Mutating a nanobody against the MPN domain of VV1_0825

The starting design was a nanobody that sat against two helices of its target, the MPN domain of the UPF0758 protein VV1_0825 from Vibrio vulnificus. Every structure and binding outcome described here was computed, and none was measured.

Target sequence: ALTSPQHTKLYLSSMLRDRHREAFYVLFLDNQNRVIKDEVMFEGTIDAASVYPREVVKRALHYNAAALILAHNHPSGVAEPSQADRRITRRLSDALGLVDIRVLDHFVVGDGEVVSFAERGWI

Starting nanobody: EVQLVESGGGLVQPGRSLTLSCAASGFDISDSISGWYRQAPGKQRELVAAILEDETRYADSVKGRFTISRDNAKNSIYLQMNSLRPEDTALYYCAIPELSDGDSDPPYYRDYWGQGTQVTVSS

The two are predicted to dock like this:
């Protein structure tokens, strides 16, 4: 269960920390913030050319999600989000907002550290 | 040039039905989010229904009464409104936001809105 940011960070670290390539992971949530489905949606360098808002919206509609949590890892081990990570997050939030789906947070998973966009005030 | 033309609005009695149409030109809607939004006097614009490929989403207030559909051959979307209520009175807008995968800043996702068609439900 994802009952706190700390629980979410631990869960995501366990799923993403040791991956050799960047993976873009999405938690699809219902109206009560329970996880309906979680999955890796994209692999490879995470940027505007590799993350497709239409596909994320389509999957969110498929699961009838009310909200999403986004995550990806940095194989370098450095959890600090890039400018591209911030741009993609804004783009996804705007696209999902068109269909009344909220992005609650975006976590960046490094080696031993997980950064939350929400804790930074970026969401 | 992208254009969206709404039609089908009008004055109807409660309990009756209307079909709204939105014809798009200059843009292929088959891969885009398409939707109907409405704005009642003194209220903010709200989502009524959205469609992306075969996935749909409805506002709770219209679920079971309204149906969105798309005809790719006619490059059009439709809103079938059944069991109309006075609370459905609003200016209805078609929107086909273009989701950009590129470096565009800001993303292209609100570029295409129609002028609206009035629906009035009154005795």
């Amino acid at each position: 269960a994802l009952t706190s940011p700390q629980h979410t960070k631990l869960y995501l670290s366990s799923m993403l920390r040791d991956r050799h390539r960047e993976a873009f992971y999405v938690l699809f949530l219902d109206n009560q913030n329970r996880v309906i489905k979680d999955e890796v949606m994209f692999e490879g360098t995470i940027d505007a050319a590799s993350v497709y808002p239409r596909e994320v919206v389509k999957r969110a509609l498929h699961y009838n999600a009310a909200a999403l949590i986004l995550a990806h890892n940095h194989p370098s081990g450095v959890a600090e989000p890039s400018q591209a990570d911030r741009r993609i997050t804004r783009r996804l939030s705007d696209a999902l907002g068109l269909v009344d789906i909220r992005v609650l947070d975006h976590f960046v998973v490094g080696d031993g550290e997980v950064v939350s966009f929400a804790e930074r005030g970026w969401i | 040039e992208v254009q969206l033309v709404e039609s089908g609005g009008g004055l109807v009695q409660p309990g009756r039905s209307l079909t709204l149409s939105c014809a798009a030109s200059g843009f292929d809607i088959s891969d885009s989010i398409s939707g109907w939004y409405r704005q009642a006097p003194g209220k903010q614009r709200e989502l009524v229904a959205a469609i992306l490929e075969d996935e749909t989403r409805y506002a709770d207030s219209v679920k079971g009464r309204f149906t969105i559909s798309r005809d790719n051959a006619k490059n059009s979307i439709y809103l079938q409104m059944n069991s109309l209520r006075p609370e459905d009175t609003a200016l209805y807008y078609c929107a086909i936001p273009e989701l950009s995968d590129g470096d565009s800043d800001p993303p292209y996702y609100r570029d295409y809105w129609g002028q609206g068609t009035q629906v009035t439900v009154s005795s």

Numbering runs sequentially along each chain, and residues are the nanobody's unless marked as the target's. In CDR2, Leu52 lay on target Arg54, Val57, Lys58 and Leu61, beside salt bridges made by Glu53. Framework residues Tyr37 and Leu47 met the end of the other helix, around target Leu98 and Val99, while CDR3 ran along it toward target Arg90. This design was the first reference, the running best on which each trial was built.

Trial 1 put glycine in place of Asp31, lysine in place of Arg57, asparagine in place of Ser100 and arginine in place of Asp101. Only Arg57 had been well engaged, lying on target Leu61, Val99 and Ile101 and hydrogen bonding to nearby backbone. Predicted binding was about the same. In a shifted pose, Lys57 kept the backbone bonds to target Val99 and Asp100, suggesting that lysine could do much of arginine's job.

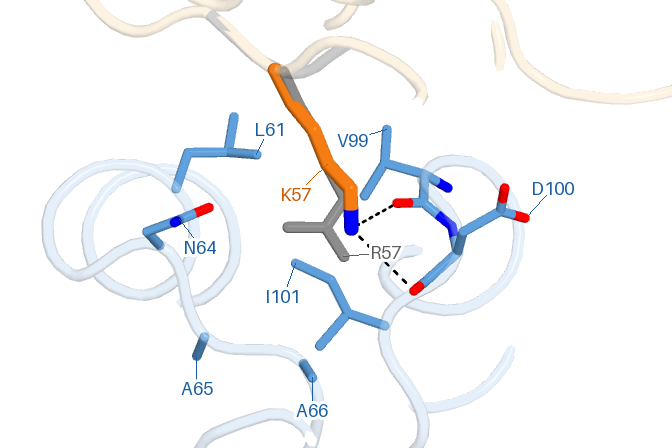
Lysine in place of Arg57 near target Leu61, Val99 and Asp100, with the old side chain gray, the new one orange and target residues blue. Dashes in these pictures mark polar contacts in a single prediction; the description keeps to bonds found in a majority of the models.

Trial 2 used glycine in place of Asp31 and phenylalanine in place of Tyr109, residues that had only grazed target Arg54 and Asp94, respectively. The result was a comparable predicted binder. The Gly31 backbone bonded to target Arg54 and Phe109 settled against target Asp94, but these contacts apparently added little.

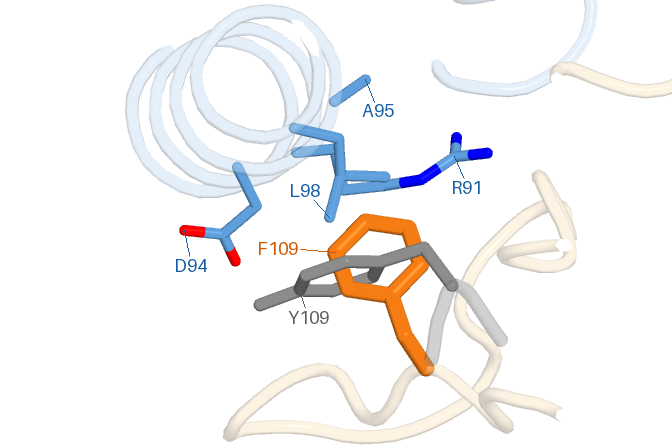
Phenylalanine in place of Tyr109, with target Arg91, Asp94, Ala95 and Leu98.

Trial 3 introduced tyrosine in place of both Ser100 and Asp101, proline in place of Ser104 and phenylalanine in place of Tyr109. None of these CDR3 residues had done more than brush the target. This was a poorer predicted binder. Tyr101 engaged target Pro53 and Arg91, but Ile33 left target Val57 and Arg57 lost its bond to target Asp100, so the added bulk may have disturbed existing contacts.

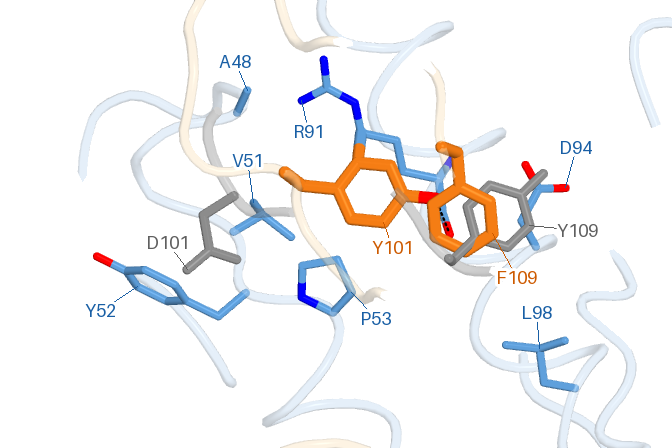
Tyrosine in place of Asp101 and phenylalanine in place of Tyr109, with target Pro53, Arg91 and Asp94.

Trial 4 put leucine in place of Glu55, which had touched target Leu61 and hydrogen bonded to target His62, and glutamine in place of the peripheral Ser100. The variant was about level with the reference in predicted binding. Leu55 kept the packing without the hydrogen bond. As the pose shifted, Asp31 took over Glu53's salt bridge to target Lys58, and gains and losses perhaps cancelled.

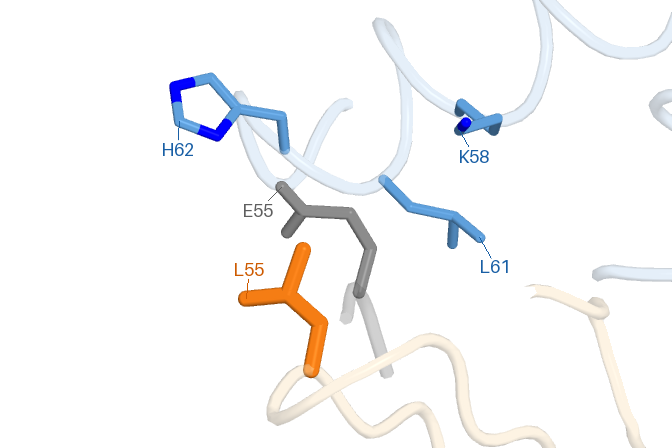
Leucine in place of Glu55, with target Lys58, Leu61 and His62.

Trial 5 tested valine in place of Arg57, with its bonds to the target backbone, and histidine in place of Tyr109, at the edge of target Asp94. It gave a similar predicted binder. Val57 reached only target Leu61. New contacts from His109 to target Asp94 and from Ser100 to target Arg91 may have made up the difference.

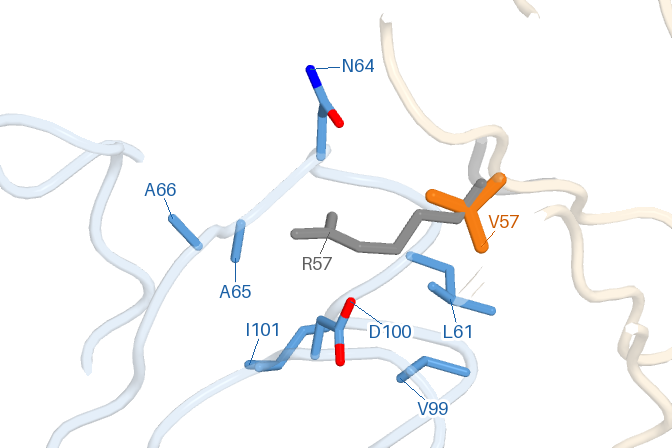
Valine in place of Arg57, with target Leu61, Val99 and Asp100.

Trial 6 changed the same two residues, with lysine in place of Arg57 and phenylalanine in place of Tyr109. Predicted binding hardly moved. Lys57 bonded to the backbone of target Val99 and Asp100, and Phe109 spread over target Asp94, Ala95 and Leu98. Both conservative mutations seemed to be tolerated.

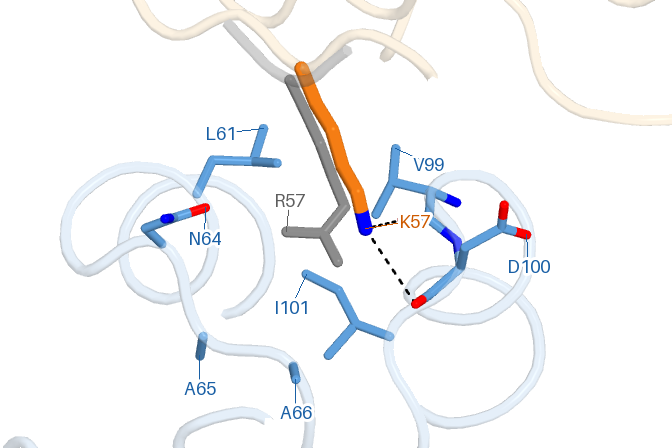
Lysine in place of Arg57, with target Leu61, Ala65, Val99 and Asp100.

Trial 7 combined isoleucine in place of Leu52, aspartate in place of Glu53, lysine in place of Arg57 and methionine in place of Pro97. The first three had formed much of the CDR2 contact, around target Arg54, Lys58 and Leu61, while Pro97 had touched only target Leu98. This design was a better predicted binder and became the reference, carrying all four mutations forward. Ile52 covered less of the helix, Asp53 kept the salt bridges to target Arg54 and Lys58, and Met97 extended across target Ala95 and Leu98. A long, flexible side chain plausibly suited that nonpolar patch, although no single mutation could be credited.

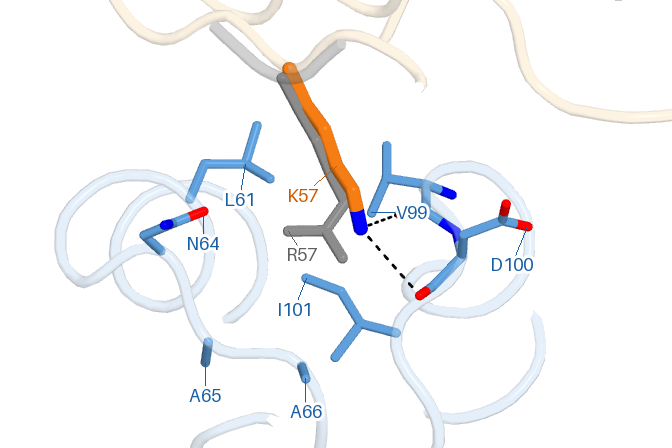
Lysine in place of Arg57, beside target Leu61, Val99, Asp100 and Ile101.

Trial 8 put glycine in place of both Asp31, which now had a salt bridge and a backbone bond to target Arg54, and Pro107, which rested on target Arg91. A slightly better predicted binder resulted, and both glycines passed into the reference. Gly31 kept only the backbone bond, and Gly107 had no lasting contact. The contacts did not explain the small gain.

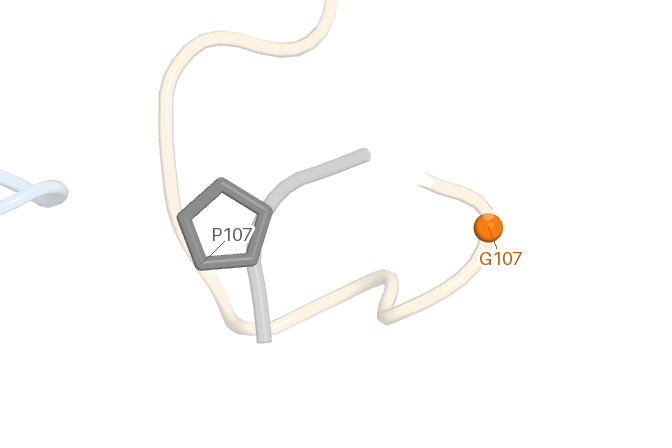
Glycine in place of Pro107, with the old binder overlaid on the new pose and no target residue near enough to draw.

Trial 9 brought tryptophan in place of Gly31, isoleucine in place of Met97, methionine in place of Asp101 and arginine in place of Tyr109. Gly31 and Asp101 had met target Arg54 and Tyr52, respectively; Met97 had covered target Asp94, Ala95 and Leu98; and Tyr109 had lain on target Pro53, Arg91 and Asp94. The combination was a poorer predicted binder. Arg109 formed a salt bridge with target Asp94, but Ile97 reached only target Leu98. Lost packing at positions 97 and 109 may have outweighed the new charge pair.

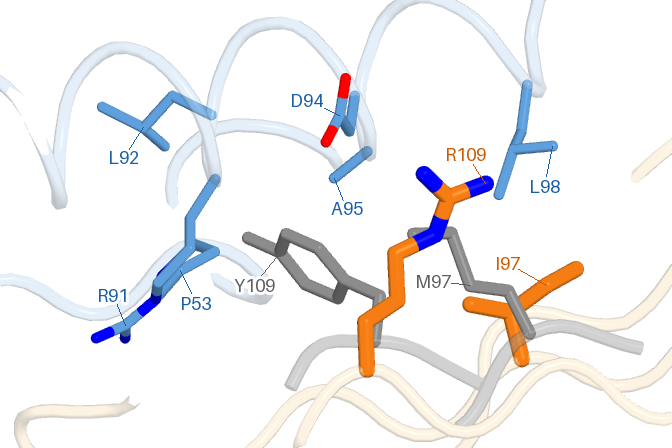
Arginine in place of Tyr109 and isoleucine in place of Met97, with target Asp94, Ala95 and Leu98.

Trial 10 had histidine in place of Lys57, phenylalanine in place of Asp101, serine in place of Gly102 and valine in place of Asp103. Lys57 had bonded to target Val99 and Asp100, Asp101 had touched target Tyr52, and the others had skimmed target Ala48. This made a far poorer predicted binder. The pose shifted, with Phe101 against target Ile88 and its neighbors and Val103 against target Ile46 and Val51, while His57 made no backbone bonds. The new CDR3 packing probably came at the expense of the established fit.

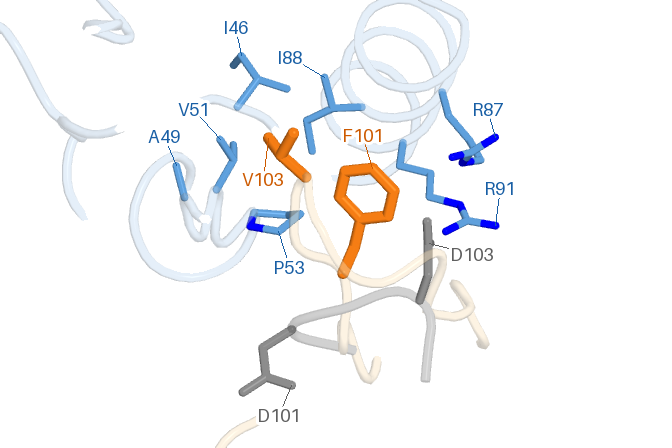
Phenylalanine in place of Asp101 and valine in place of Asp103, with target Ile46, Val51, Ile88 and Arg91.

Trial 11 put asparagine in place of both Asp53, the partner of target Arg54 and Lys58, and Lys57, the partner of target Val99 and Asp100. The design was a much poorer predicted binder. It adopted a different pose, with Asn53 at target Val35 and Ile36 and Asn57 at target Tyr11 and Met15. The two charged residues had probably helped to orient CDR2.

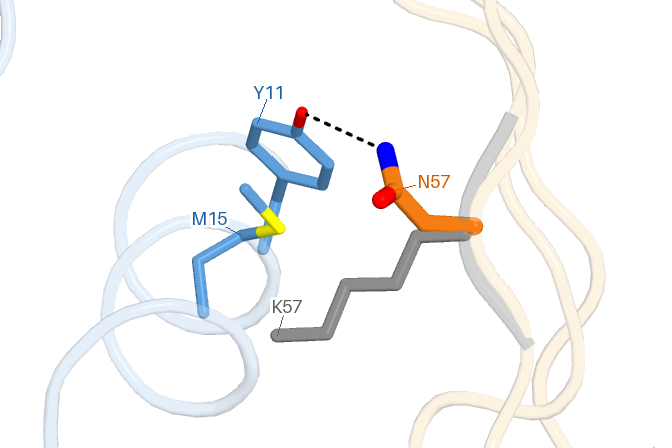
Asparagine in place of Lys57 near target Tyr11 and Met15, with the old binder overlaid on the new pose.

Trial 12 used tryptophan in place of Glu55 and glutamine in place of Ser100. Glu55 had lain on target Lys58, Leu61 and His62, hydrogen bonding to the last, and the Ser100 backbone had bonded to target Arg91. The pair yielded a poorer predicted binder. Trp55 touched the same residues, but both hydrogen bonds disappeared, and a larger ring apparently did not compensate.

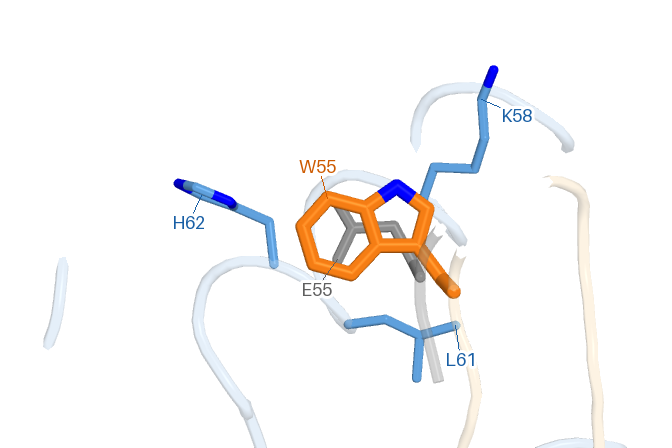
Tryptophan in place of Glu55, with target Lys58, Leu61 and His62.

Trial 13 introduced glutamate in place of Asp53, phenylalanine in place of Glu55, isoleucine in place of Met97 and tyrosine in place of Ser100. The first two had held the helix bearing target Lys58, and the others the helix bearing target Arg91 and Ala95. It was a far poorer predicted binder. Glu53 kept the salt bridges, but the pose shifted, Phe55 could not hydrogen bond to target His62, and Ile97 again touched only target Leu98. Weakening the fit on both helices may explain the size of the drop.

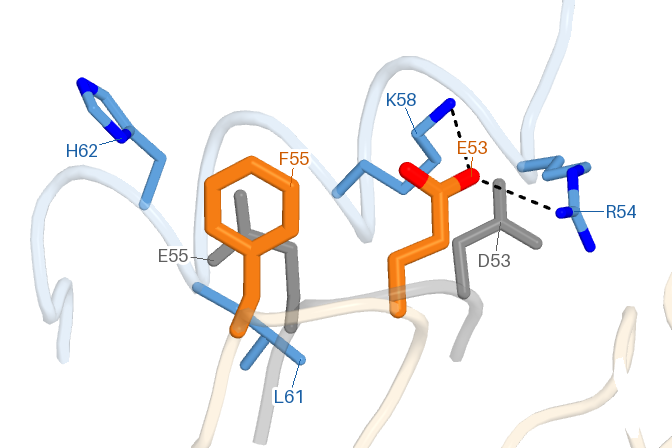
Phenylalanine in place of Glu55 and glutamate in place of Asp53, with target Arg54, Lys58, Leu61 and His62.

Trial 14 put arginine in place of Tyr108, which had scarcely reached target Arg91, and phenylalanine in place of Tyr109, which lay on target Pro53, Arg91 and Asp94. The outcome was a better predicted binder, and the reference took on both mutations. Arg108 formed a salt bridge with target Asp94 despite lying against the like-charged target Arg90, and Phe109 covered target Pro53, Arg91 and Ala95. Earlier designs with Phe109 had not improved, which hinted that Arg108, or the pairing, mattered.

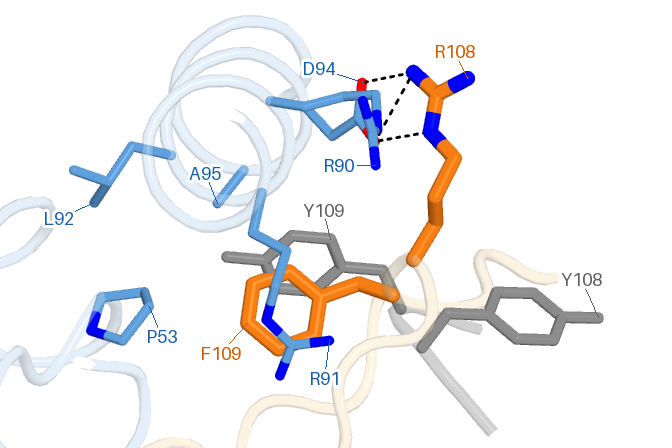
Phenylalanine in place of Tyr109 and arginine in place of Tyr108, with target Pro53, Arg90, Arg91 and Asp94.

Trial 15 tested valine in place of Asp103, now in a salt bridge with target Arg91, and glutamine in place of Asp105, which only brushed that residue. Predicted binding was essentially unchanged. Val103 made little contact and Gln105 leaned on target Arg91, so the salt bridge seemed dispensable.

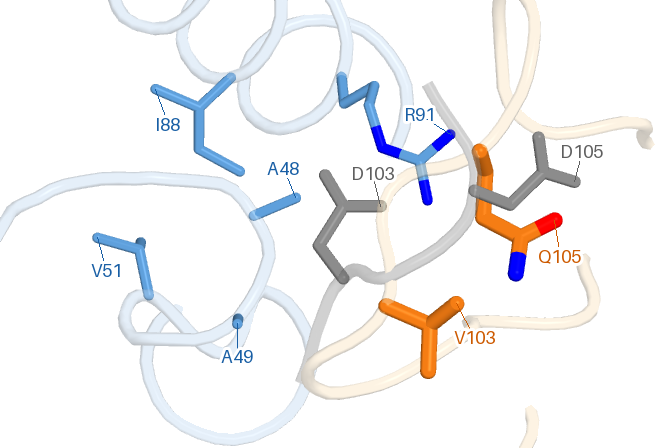
Valine in place of Asp103 and glutamine in place of Asp105, with target Ala48, Ala49 and Arg91.

Trial 16 had glutamine in place of Ile33, which sat on target Val57, Ala95 and Leu98, and leucine in place of Phe109, on target Pro53, Arg91 and Ala95. This was a far poorer predicted binder. No reliable pose emerged, so new contacts could not be read. A polar group in the nonpolar center, the loss of the ring, or both could have been responsible.

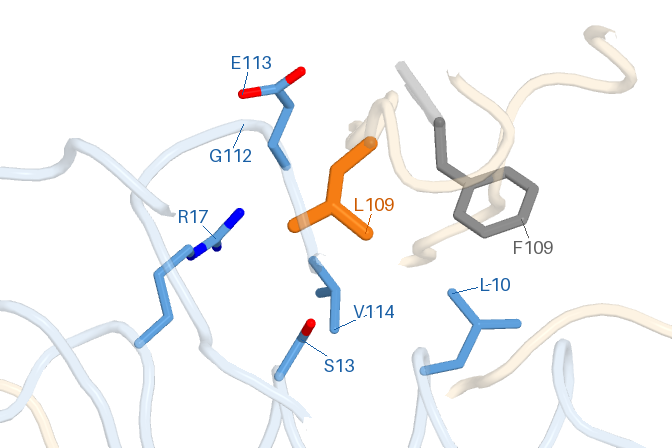
Leucine in place of Phe109, with target Leu10, Ser13 and Arg17 and the old binder overlaid on the new pose.

Trial 17 used tyrosine in place of Met97, which spanned target Asp94, Ala95 and Leu98, and aspartate in place of Pro106, which grazed target Arg87. A poorer predicted binder followed. Tyr97 touched only target Leu98, and Ile33 and Tyr37 both lost their packing against that residue. The rigid ring probably fitted less well and held its neighbors away.

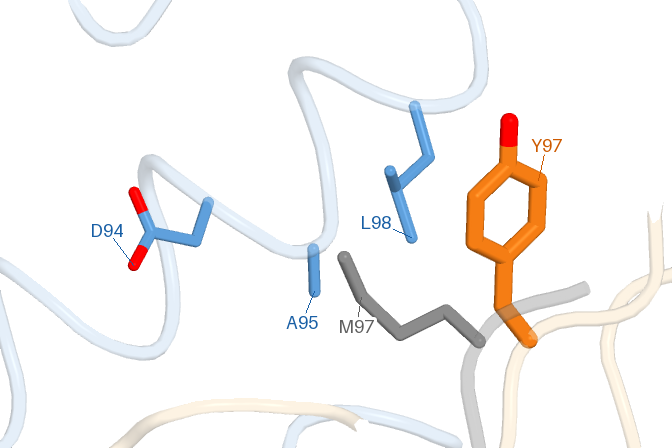
Tyrosine in place of Met97, with target Asp94, Ala95 and Leu98.

Trial 18 put lysine in place of Gly107 and aspartate in place of Phe109, which had met target Arg91 through backbone and ring, respectively. The variant was a slightly poorer predicted binder. Lys107 found no stable partner, while Asp109 gave up target Pro53 and Ala95 and formed a salt bridge with target Arg91. That bridge may have partly offset the lost packing.

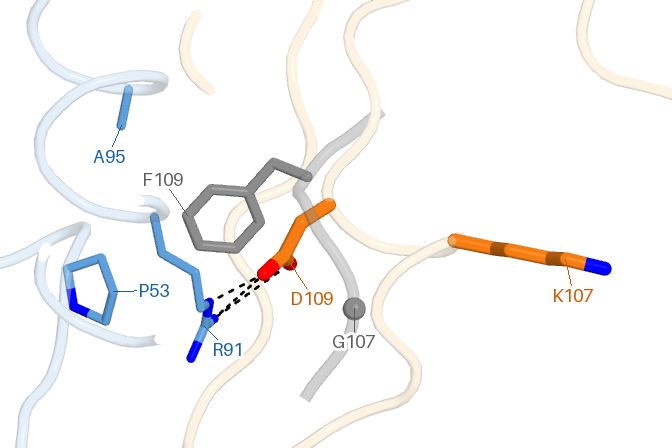
Aspartate in place of Phe109 and lysine in place of Gly107, with target Pro53, Arg91 and Ala95.

Trial 19 tested lysine in place of Met97, on target Asp94, Ala95 and Leu98, and arginine in place of Asp101, in faint contact with target Tyr52. It was an equivalent predicted binder, and the reference stayed. Arg101 remained marginal, while Lys97 covered the same patch as methionine and added a salt bridge to target Asp94. Alongside the isoleucine and tyrosine variants, this suggested that position 97 favored a long, unbranched chain.

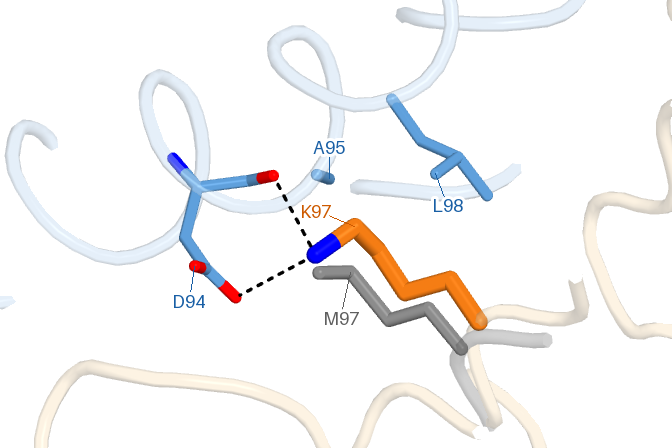
Lysine in place of Met97, with target Asp94, Ala95 and Leu98.

The best design overall came from trial 14 and was a far better predicted binder than the start, with a confidently modelled interface. It carried Ile52, Asp53, Lys57 and Met97 from trial 7, Gly31 and Gly107 from trial 8, and Arg108 and Phe109 from trial 14.

Final nanobody: EVQLVESGGGLVQPGRSLTLSCAASGFDISGSISGWYRQAPGKQRELVAAIIDDETKYADSVKGRFTISRDNAKNSIYLQMNSLRPEDTALYYCAIMELSDGDSDPGRFRDYWGQGTQVTVSS

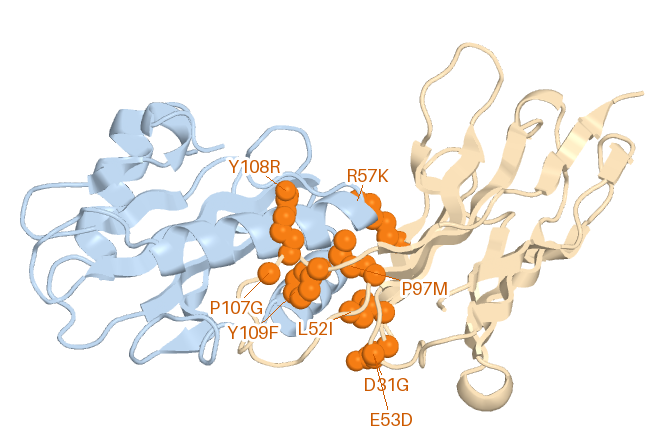
The final complex, with the target pale blue, the binder pale orange and side chains that differ from the start as orange spheres.

Because mutations were always tested in groups, the preferences at single positions are inferences. The predictions favored a nonpolar center over target Val57, Ala95 and Leu98, built from isoleucine at binder position 33, a long, flexible chain at 97 and an aromatic ring at 109, with framework Tyr37, Leu47 and Trp113 alongside. Around it they favored an acid at 53 for target Arg54 and Lys58, glutamate or leucine at 55, and arginine at 108 for target Asp94. Lysine or arginine at 57 suited the backbone of target Val99 and Asp100, although valine was tolerated once.

Predicted binding fell in designs with aromatic residues at 55, 100 or 101, isoleucine or tyrosine at 97, asparagine at both 53 and 57, or glutamine at 33 together with leucine at 109. Extra contacts from the middle of CDR3 were no guarantee of a gain, and the predictions favored keeping the binder closely fitted to both helices.